The surface this nanobody covers is a patchwork of short helical stretches, exposed strand and connecting loops, with leucines lying among acidic side chains. It belongs to a pyridoxamine 5'-phosphate oxidase family protein from Streptomyces. Every structure here is a prediction, and every verdict on binding is inferred from those structures, with nothing measured.

The target sequence: MKSDPAVTTPSSPAVSMPGRQMEELSADEALQLLGTVELGRIVFTRHALPAVRPVNHLLDAGDIIVQVQDGSTLAAVLAAQGDAGVVVAYEADVIDQGERLGWSVVATGYATVVTAPSEIERYGHLLQPWVEGTASGAIRIRPDIVTGFRLRESST

The starting nanobody: QVQLVESGGGLVQPGGSLRLSCAASGFTISLAIMGWYRQAPGKQRELVARFGAPDNARYADSVKGRFTISGDNAKNTVYLQMNSLKPEDTAVYYCNAYLNSYRPGRPAEEYWGQGTQVTVSS

Co-folded model of the target and the binder:
């Protein structure tokens, strides 16, 4: 128990919320938590600027499988890079706004287009597009760097 | 071993309600992507509802506002509440589970239940 945060006094009108502690997650714990949700955000570079898109994901053999819609900015970036792939970050979280407890995970690695027909079919029925359209595909992110944190109740 | 057992199907009049259940064993539903699919005679199987993290349910357009997917982690069971049923909802309803695999070299697994018949007719 190292710090005593600036807690409200009885005369303060503003704050009665309990403090929270941030605990680092191991890469294994972070990936496991990522597999318990289906929505995240992919971060990629477009014209030297960061772009962020909400997407649904699956995990398969340690890879993050993410839907991509034809005509999207992300699809265009990946098409331009071909087999080389693009470095992206992928974030997902569960944070209860009322309790201010939960976790957040970021995985960083190369994204490439899924091209095997059996994988396209399999992932296609599991991944649904955010925007109505006739075609969608999948990308595969190989996590190279995985970090995360958990928000916990402070000790009393 | 993984098992999905559907129940709650039956015959119901148009405008009626049914609640389907999918009892899972061999895995914890909170660690999987759970869903309901349906297949009418001569049709392809189609997604009805998918359930992930809380408040992350997705629905086919044809059932939005009438069907609700939910889960009970204590019973390891997923439900599909079907209200305002129409004759076009007649189909076999299948429970599906996709078990994510975060470990290299371990392919993800997908499982299907046996199906439960829902018939909406006068």
């Amino acid at each position: 128990m190292k710090s005593d945060p600036a807690v409200t006094t009885p005369s303060s009108p503003a704050v009665s919320m309990p403090g929270r502690q941030m605990e680092e997650l191991s890469a294994d714990e972070a990936l496991q938590l990522l597999g318990t949700v289906e929505l995240g955000r992919i971060v990629f570079t477009r014209h030297a600027l960061p772009a962020v898109r909400p997407v649904n994901h699956l995990l398969d053999a340690g890879d993050i499988i993410v839907q991509v819609q034809d005509g999207s900015t992300l699809a265009a970036v990946l098409a331009a890079q071909g087999d080389a792939g693009v470095v992206v970050a992928y974030e997902a979280d569960v944070i209860d706004q009322g309790e201010r407890l939960g976790w957040s995970v970021v995985a960083t690695g190369y994204a490439t287009v899924v091209t095997a027909p059996s994988e396209i079919e399999r992932y296609g029925h599991l991944l649904q597009p955010w925007v109505e359209g006739t075609a969608s595909g999948a990308i595969r992110i190989r996590p190279d760097i995985v970090t995360g944190f958990r928000l916990r109740e402070s000790s009393t | 071993q993984v098992q999905l057992v559907e129940s709650g199907g039956g015959l119901v009049q148009p405008g009626g309600s049914l609640r389907l259940s999918c009892a899972a064993s061999g895995f914890t539903i909170s660690l999987a992507i759970m869903g309901w699919y349906r297949q009418a005679p001569g049709k392809q199987r189609e997604l009805v509802a998918r359930f992930g993290a809380p408040d992350n349910a997705r629905y086919a357009d044809s059932v939005k506002g009438r069907f609700t997917i939910s889960g009970d982690n204590a019973k390891n069971t997923v439900y599909l509440q079907m209200n305002s049923l129409k004759p076009e909802d007649t189909a076999v309803y299948y429970c599906n589970a996709y078990l994510n695999s975060y470990r290299p070299g371990r392919p993800a697994e997908e499982y299907w239940g046996q199906g439960t018949q829902v018939t909406v007719s006068s």

Residues are numbered sequentially along each chain, not by an antibody scheme. Mutations are always in the binder, and each mutant is built on and compared with the running best.

What happens with R50Y in CDR2 and Y102H in CDR3? The mutant is far less likely to bind, by the model. Originally, R50 hydrogen-bonds to the backbone of target L126, and Y102 rests against target L31 and Q32. The mutant finds no reliable pose, and either change could be responsible.

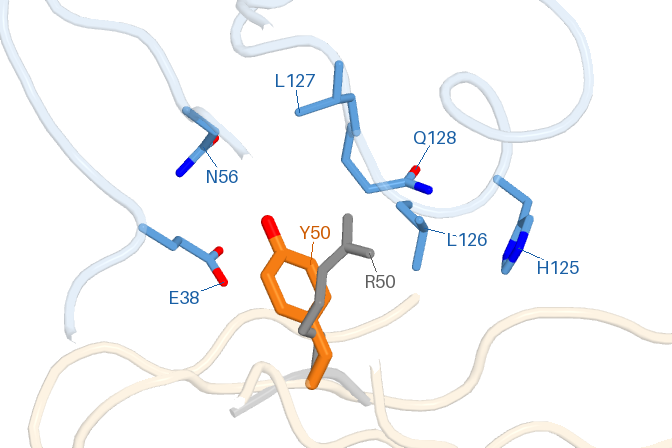
R50Y laid onto the earlier pose near target E38, L126 and Q128, with the old side chain gray, the new one orange and target residues blue. Each close-up shows one of several predicted models, with close polar atoms joined by dashes; some don't hold up in repeat predictions, and the text doesn't count them.

What about R50S alone? The calculation strongly disfavors it, and no convincing complex forms. Serine has neither arginine's reach toward target L126 nor its charge, and with tyrosine's result this suggests that a long, positive side chain suits the position.

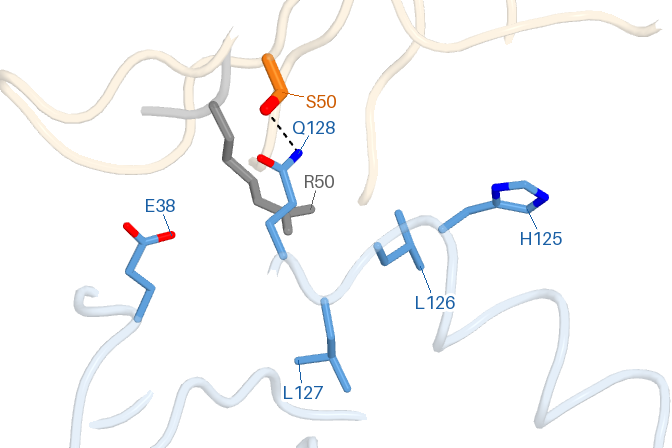
R50S beside target E38, L126 and Q128.

How do Y98L and A108Q fare in CDR3? They are predicted to be severely damaging. Y98 starts against target L58 and L126, hydrogen-bonding to the backbone of L59. A108 touches target D60, while its backbone bonds to D60 and R122. With a ring removed and a long polar side chain added, the pose becomes uncertain, and the blame cannot yet be divided.

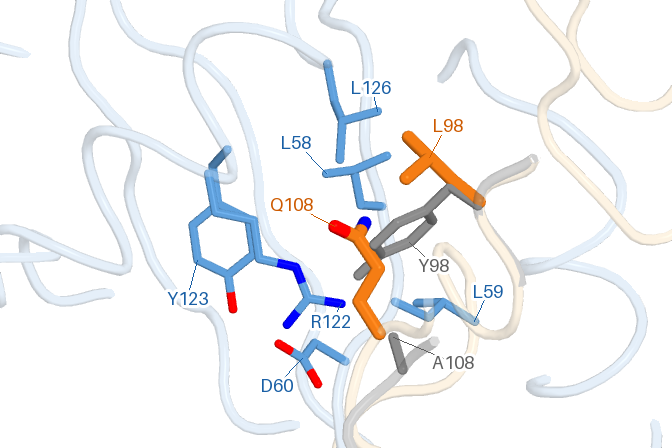
Y98L and A108Q laid onto the earlier pose near target L58, D60, R122 and L126.

And the CDR3 neighbors S101N and Y102R? The modelled interface deteriorates. N101 keeps serine's backbone bonds to target L59, A61 and G62. R102 still covers target L31 and Q32, adding a salt bridge to D28 and a hydrogen bond to Q32. Elsewhere, binder R50 and Y98 lose their hydrogen bonds, so the local gains may come at the expense of the wider fit.

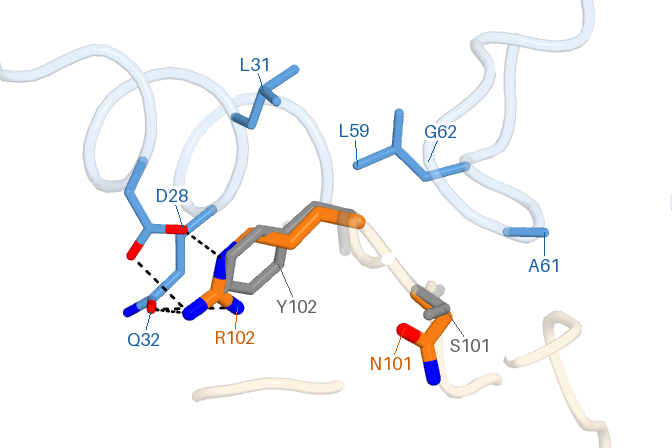
S101N and Y102R with target D28, L31, Q32, L59, A61 and G62.

Where do R58S in CDR2 and Y98I in CDR3 leave things? They are predicted to be tolerated, with no clear change, and the running best stays. S58 gives up arginine's bond to the backbone of target Q128, and I98 only grazes target L126. New packing may compensate, with binder I33, P54 and N100 meeting target V37, V94 and L58, respectively. Neither original side chain looks indispensable.

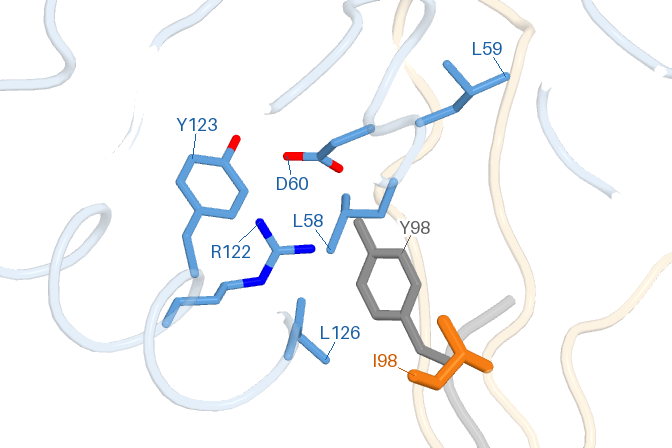
Y98I near target L58, L59 and L126.

What does S101R do in CDR3? Binding becomes much less likely, by the model, which cannot place the nanobody with confidence. S101 pairs backbone to backbone with target L59, A61 and G62. Asparagine preserved that pairing, so arginine may simply be too large for such a close approach.

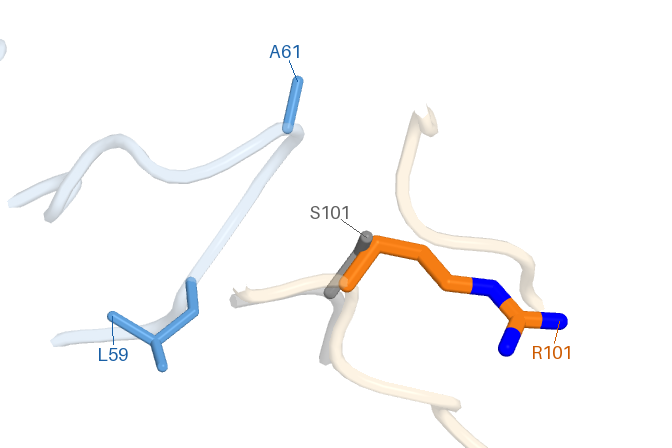
S101R next to target L59 and A61.

How about L31K in CDR1 with A53R in CDR2? The calculation is about indifferent, and neither is kept. Binder L31 only brushes target T36, and lysine makes no lasting contact. A53 lightly touches target T36 and V37, while arginine settles against T36. Neither new charge finds a steady salt bridge, which may explain the small effect.

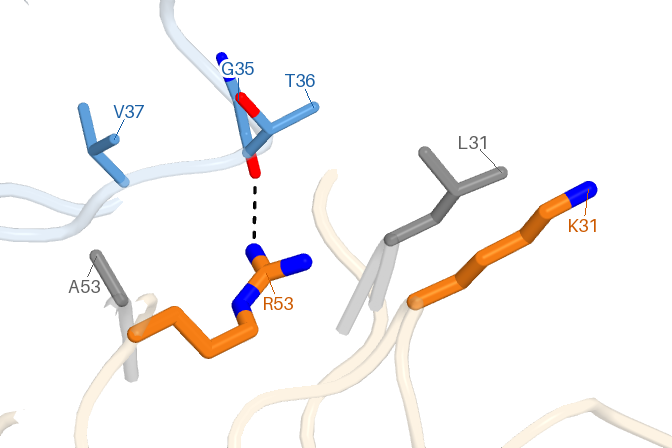
L31K and A53R near target G35, T36 and V37.

What follows from R103Y in CDR3? The calculation disfavors it. R103 forms a salt bridge with target D28 and a backbone bond with G62, whereas tyrosine just skims A61 and G62. Losing the charge pair and loosening the loop plausibly outweigh the new packing of binder I33 and R50 on target E38.

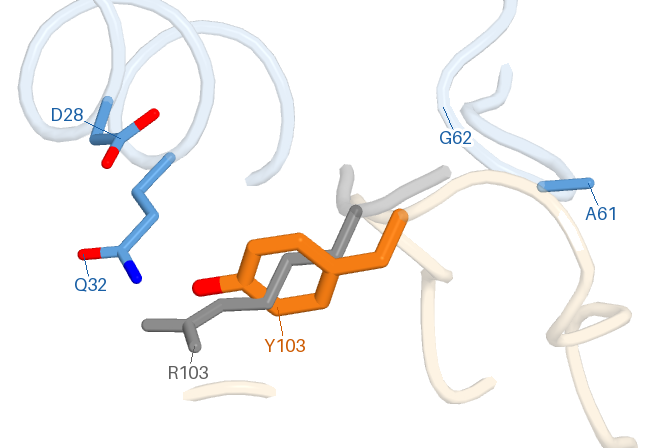
R103Y with target D28, A61 and G62.

And N100L, in the same loop? The modelled interface deteriorates sharply, leaving no dependable pose. N100 nestles against target G35 and L59 and hydrogen-bonds to the backbone of both. Leucine is similar in size but has no polar tip, so it probably leaves those backbone groups without a partner.

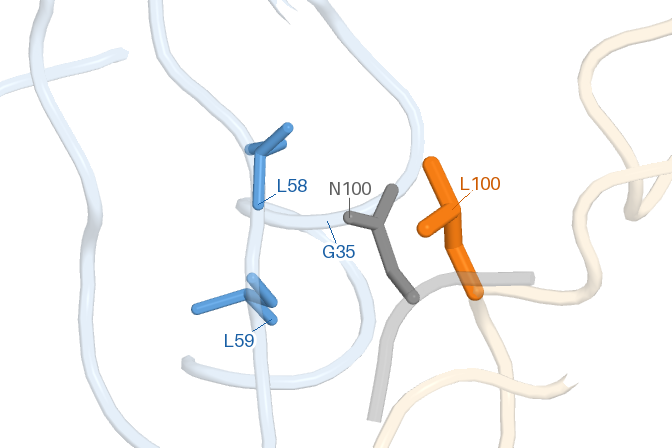
N100L among target G35, L58 and L59.

How does CDR2 respond to R50T and R58N? This mutant is strongly disfavored by the calculation. The arginines' bonds to the backbone of target L126 and Q128 give way to glancing contacts, T50 with target Q128 and N58 with target E38. Binder R103 and E110 also lose bonds to target G62 and H125. Since R50S was damaging alone and R58S was tolerated in a pair, position 50 is the likelier cause.

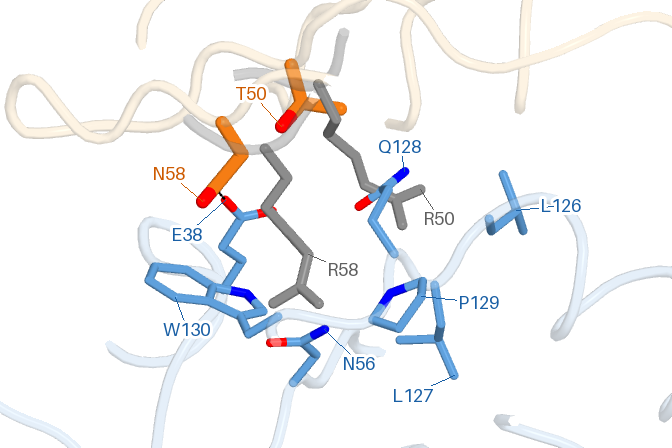
R50T and R58N near target E38, L126, Q128 and P129.

What comes of G52N and N56D, also in CDR2? By the model, the nanobody is less likely to bind. G52 hardly touches target E38, while N52 bonds to it backbone to backbone and packs against target W130. Binder N56 loses its faint contact with target E38 and L39 on becoming aspartate, and the bonds to target G62 and H125 vanish again. A negative charge near E38 may be unwelcome, though neither mutation is tested alone.

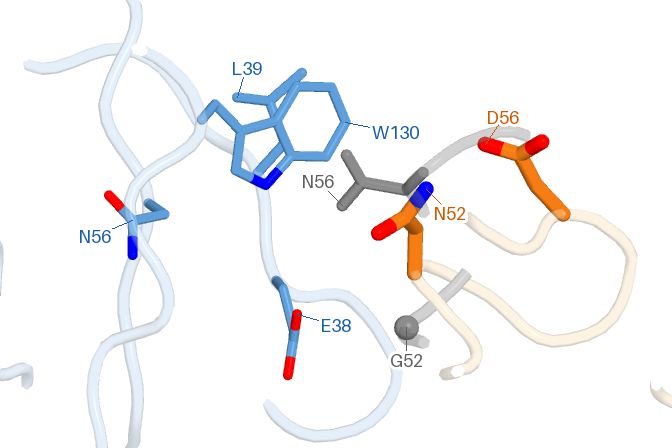
G52N and N56D with target E38, L39 and W130.

What if Y98L is paired with A108V in CDR3? The modelled interface improves, and this becomes the running best. L98 touches target L58 and L126 only lightly, while V108 keeps alanine's contacts with target D60 and R122. Binder L31 now packs on target Q32, and binder I33 on target T36 and V37. The earlier Y98L mutant differs only in having glutamine at 108, so a compact, nonpolar residue seems to fit there better. Binder R103 loses its bond to target G62, and R50 its bond to target L126, so that bond alone cannot explain the preference for arginine at 50.

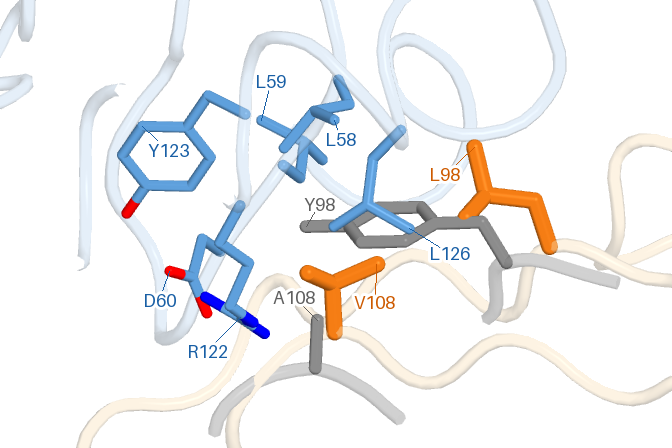
Y98L and A108V near target L58, D60, R122 and L126.

How do A32S in CDR1 and D55N in CDR2 compare? The pair is predicted to be advantageous, and both are carried forward. Binder position 32 has no steady target contact before or after. D55 lies close to the like-charged target D96, and neutral asparagine removes that pairing without making a contact of its own. Binder V108 also gains packing on target L58. Relief of repulsion is a plausible reason, but A32S may contribute.

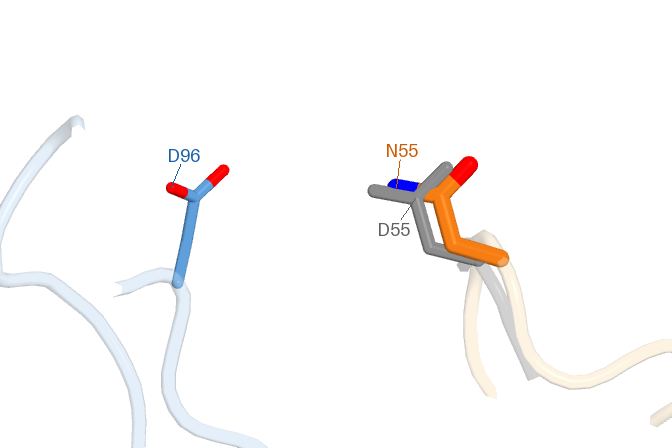
D55N near target D96.

What about I33P in CDR1 with R58F in CDR2? The model makes binding far less likely and finds no trustworthy pose. I33 had been lying across target T36, V37 and E38, with R58 lightly touching target N56, Q128 and P129. Proline could disturb both that packing and the local backbone, but the bulky phenylalanine could also be at fault.

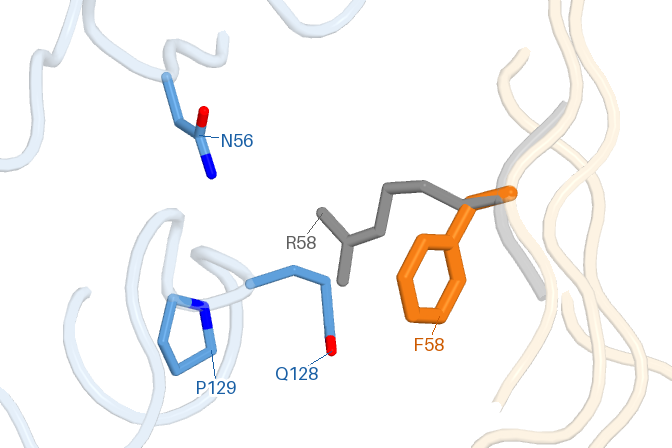
R58F laid onto the earlier pose near target N56, Q128 and P129.

What does P54G bring to CDR2? The calculation favors it, and it joins the running best. Proline has no stable target contact, and glycine only grazes target V94, but neighboring binder A53 now packs on target T36. A more flexible backbone may let the loop settle closer.

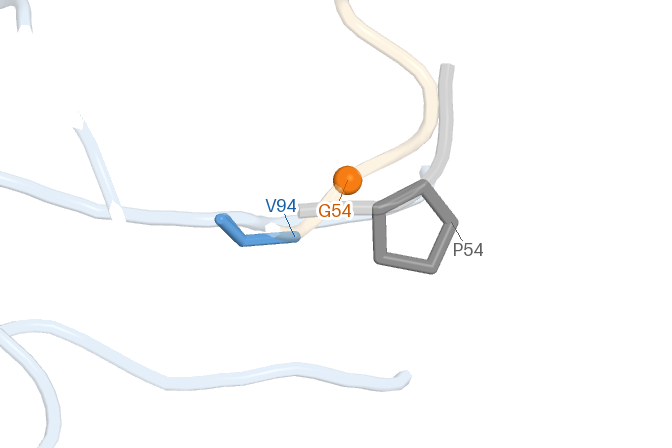
P54G near target V94.

That mutant is the best overall, carrying A32S, P54G, D55N, Y98L and A108V. It has a confidently modelled interface and is far more likely to bind than the starting nanobody, by the model.

Its sequence: QVQLVESGGGLVQPGGSLRLSCAASGFTISLSIMGWYRQAPGKQRELVARFGAGNNARYADSVKGRFTISGDNAKNTVYLQMNSLKPEDTAVYYCNALLNSYRPGRPVEEYWGQGTQVTVSS

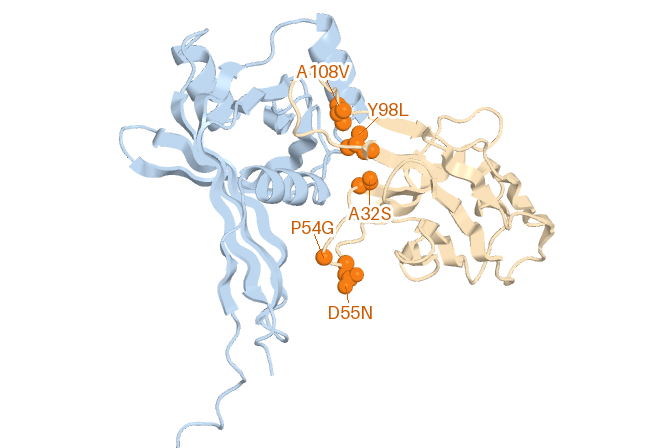
The final complex, with the target pale blue, the binder pale orange and the side chains that differ from the start as orange spheres.

So what does this target want? The predictions favor a CDR3 that closely follows its exposed backbone: polar N100 bonding to target G35 and L59, a small residue at 101 pairing with L59, A61 and G62, and the backbone of R106 meeting A61. Nearby, they favor Y102 against target D28, L31 and Q32, arginine over tyrosine at 103, and compact valine at 108 against target L58 and D60. Position 98 can do without its aromatic ring.

Outside CDR3, the favored design keeps I33 across target T36 to E38 and R50 in a salt bridge with E38, while R58, apparently more replaceable, reaches target Q128 to W130. Flexibility at 54 is favored too. The calculations argue against replacing R50, putting leucine at 100 or arginine at 101, and adding a long polar side chain at 108. More tentatively, they discourage proline at 33 and acidic CDR2 residues facing target E38 or D96.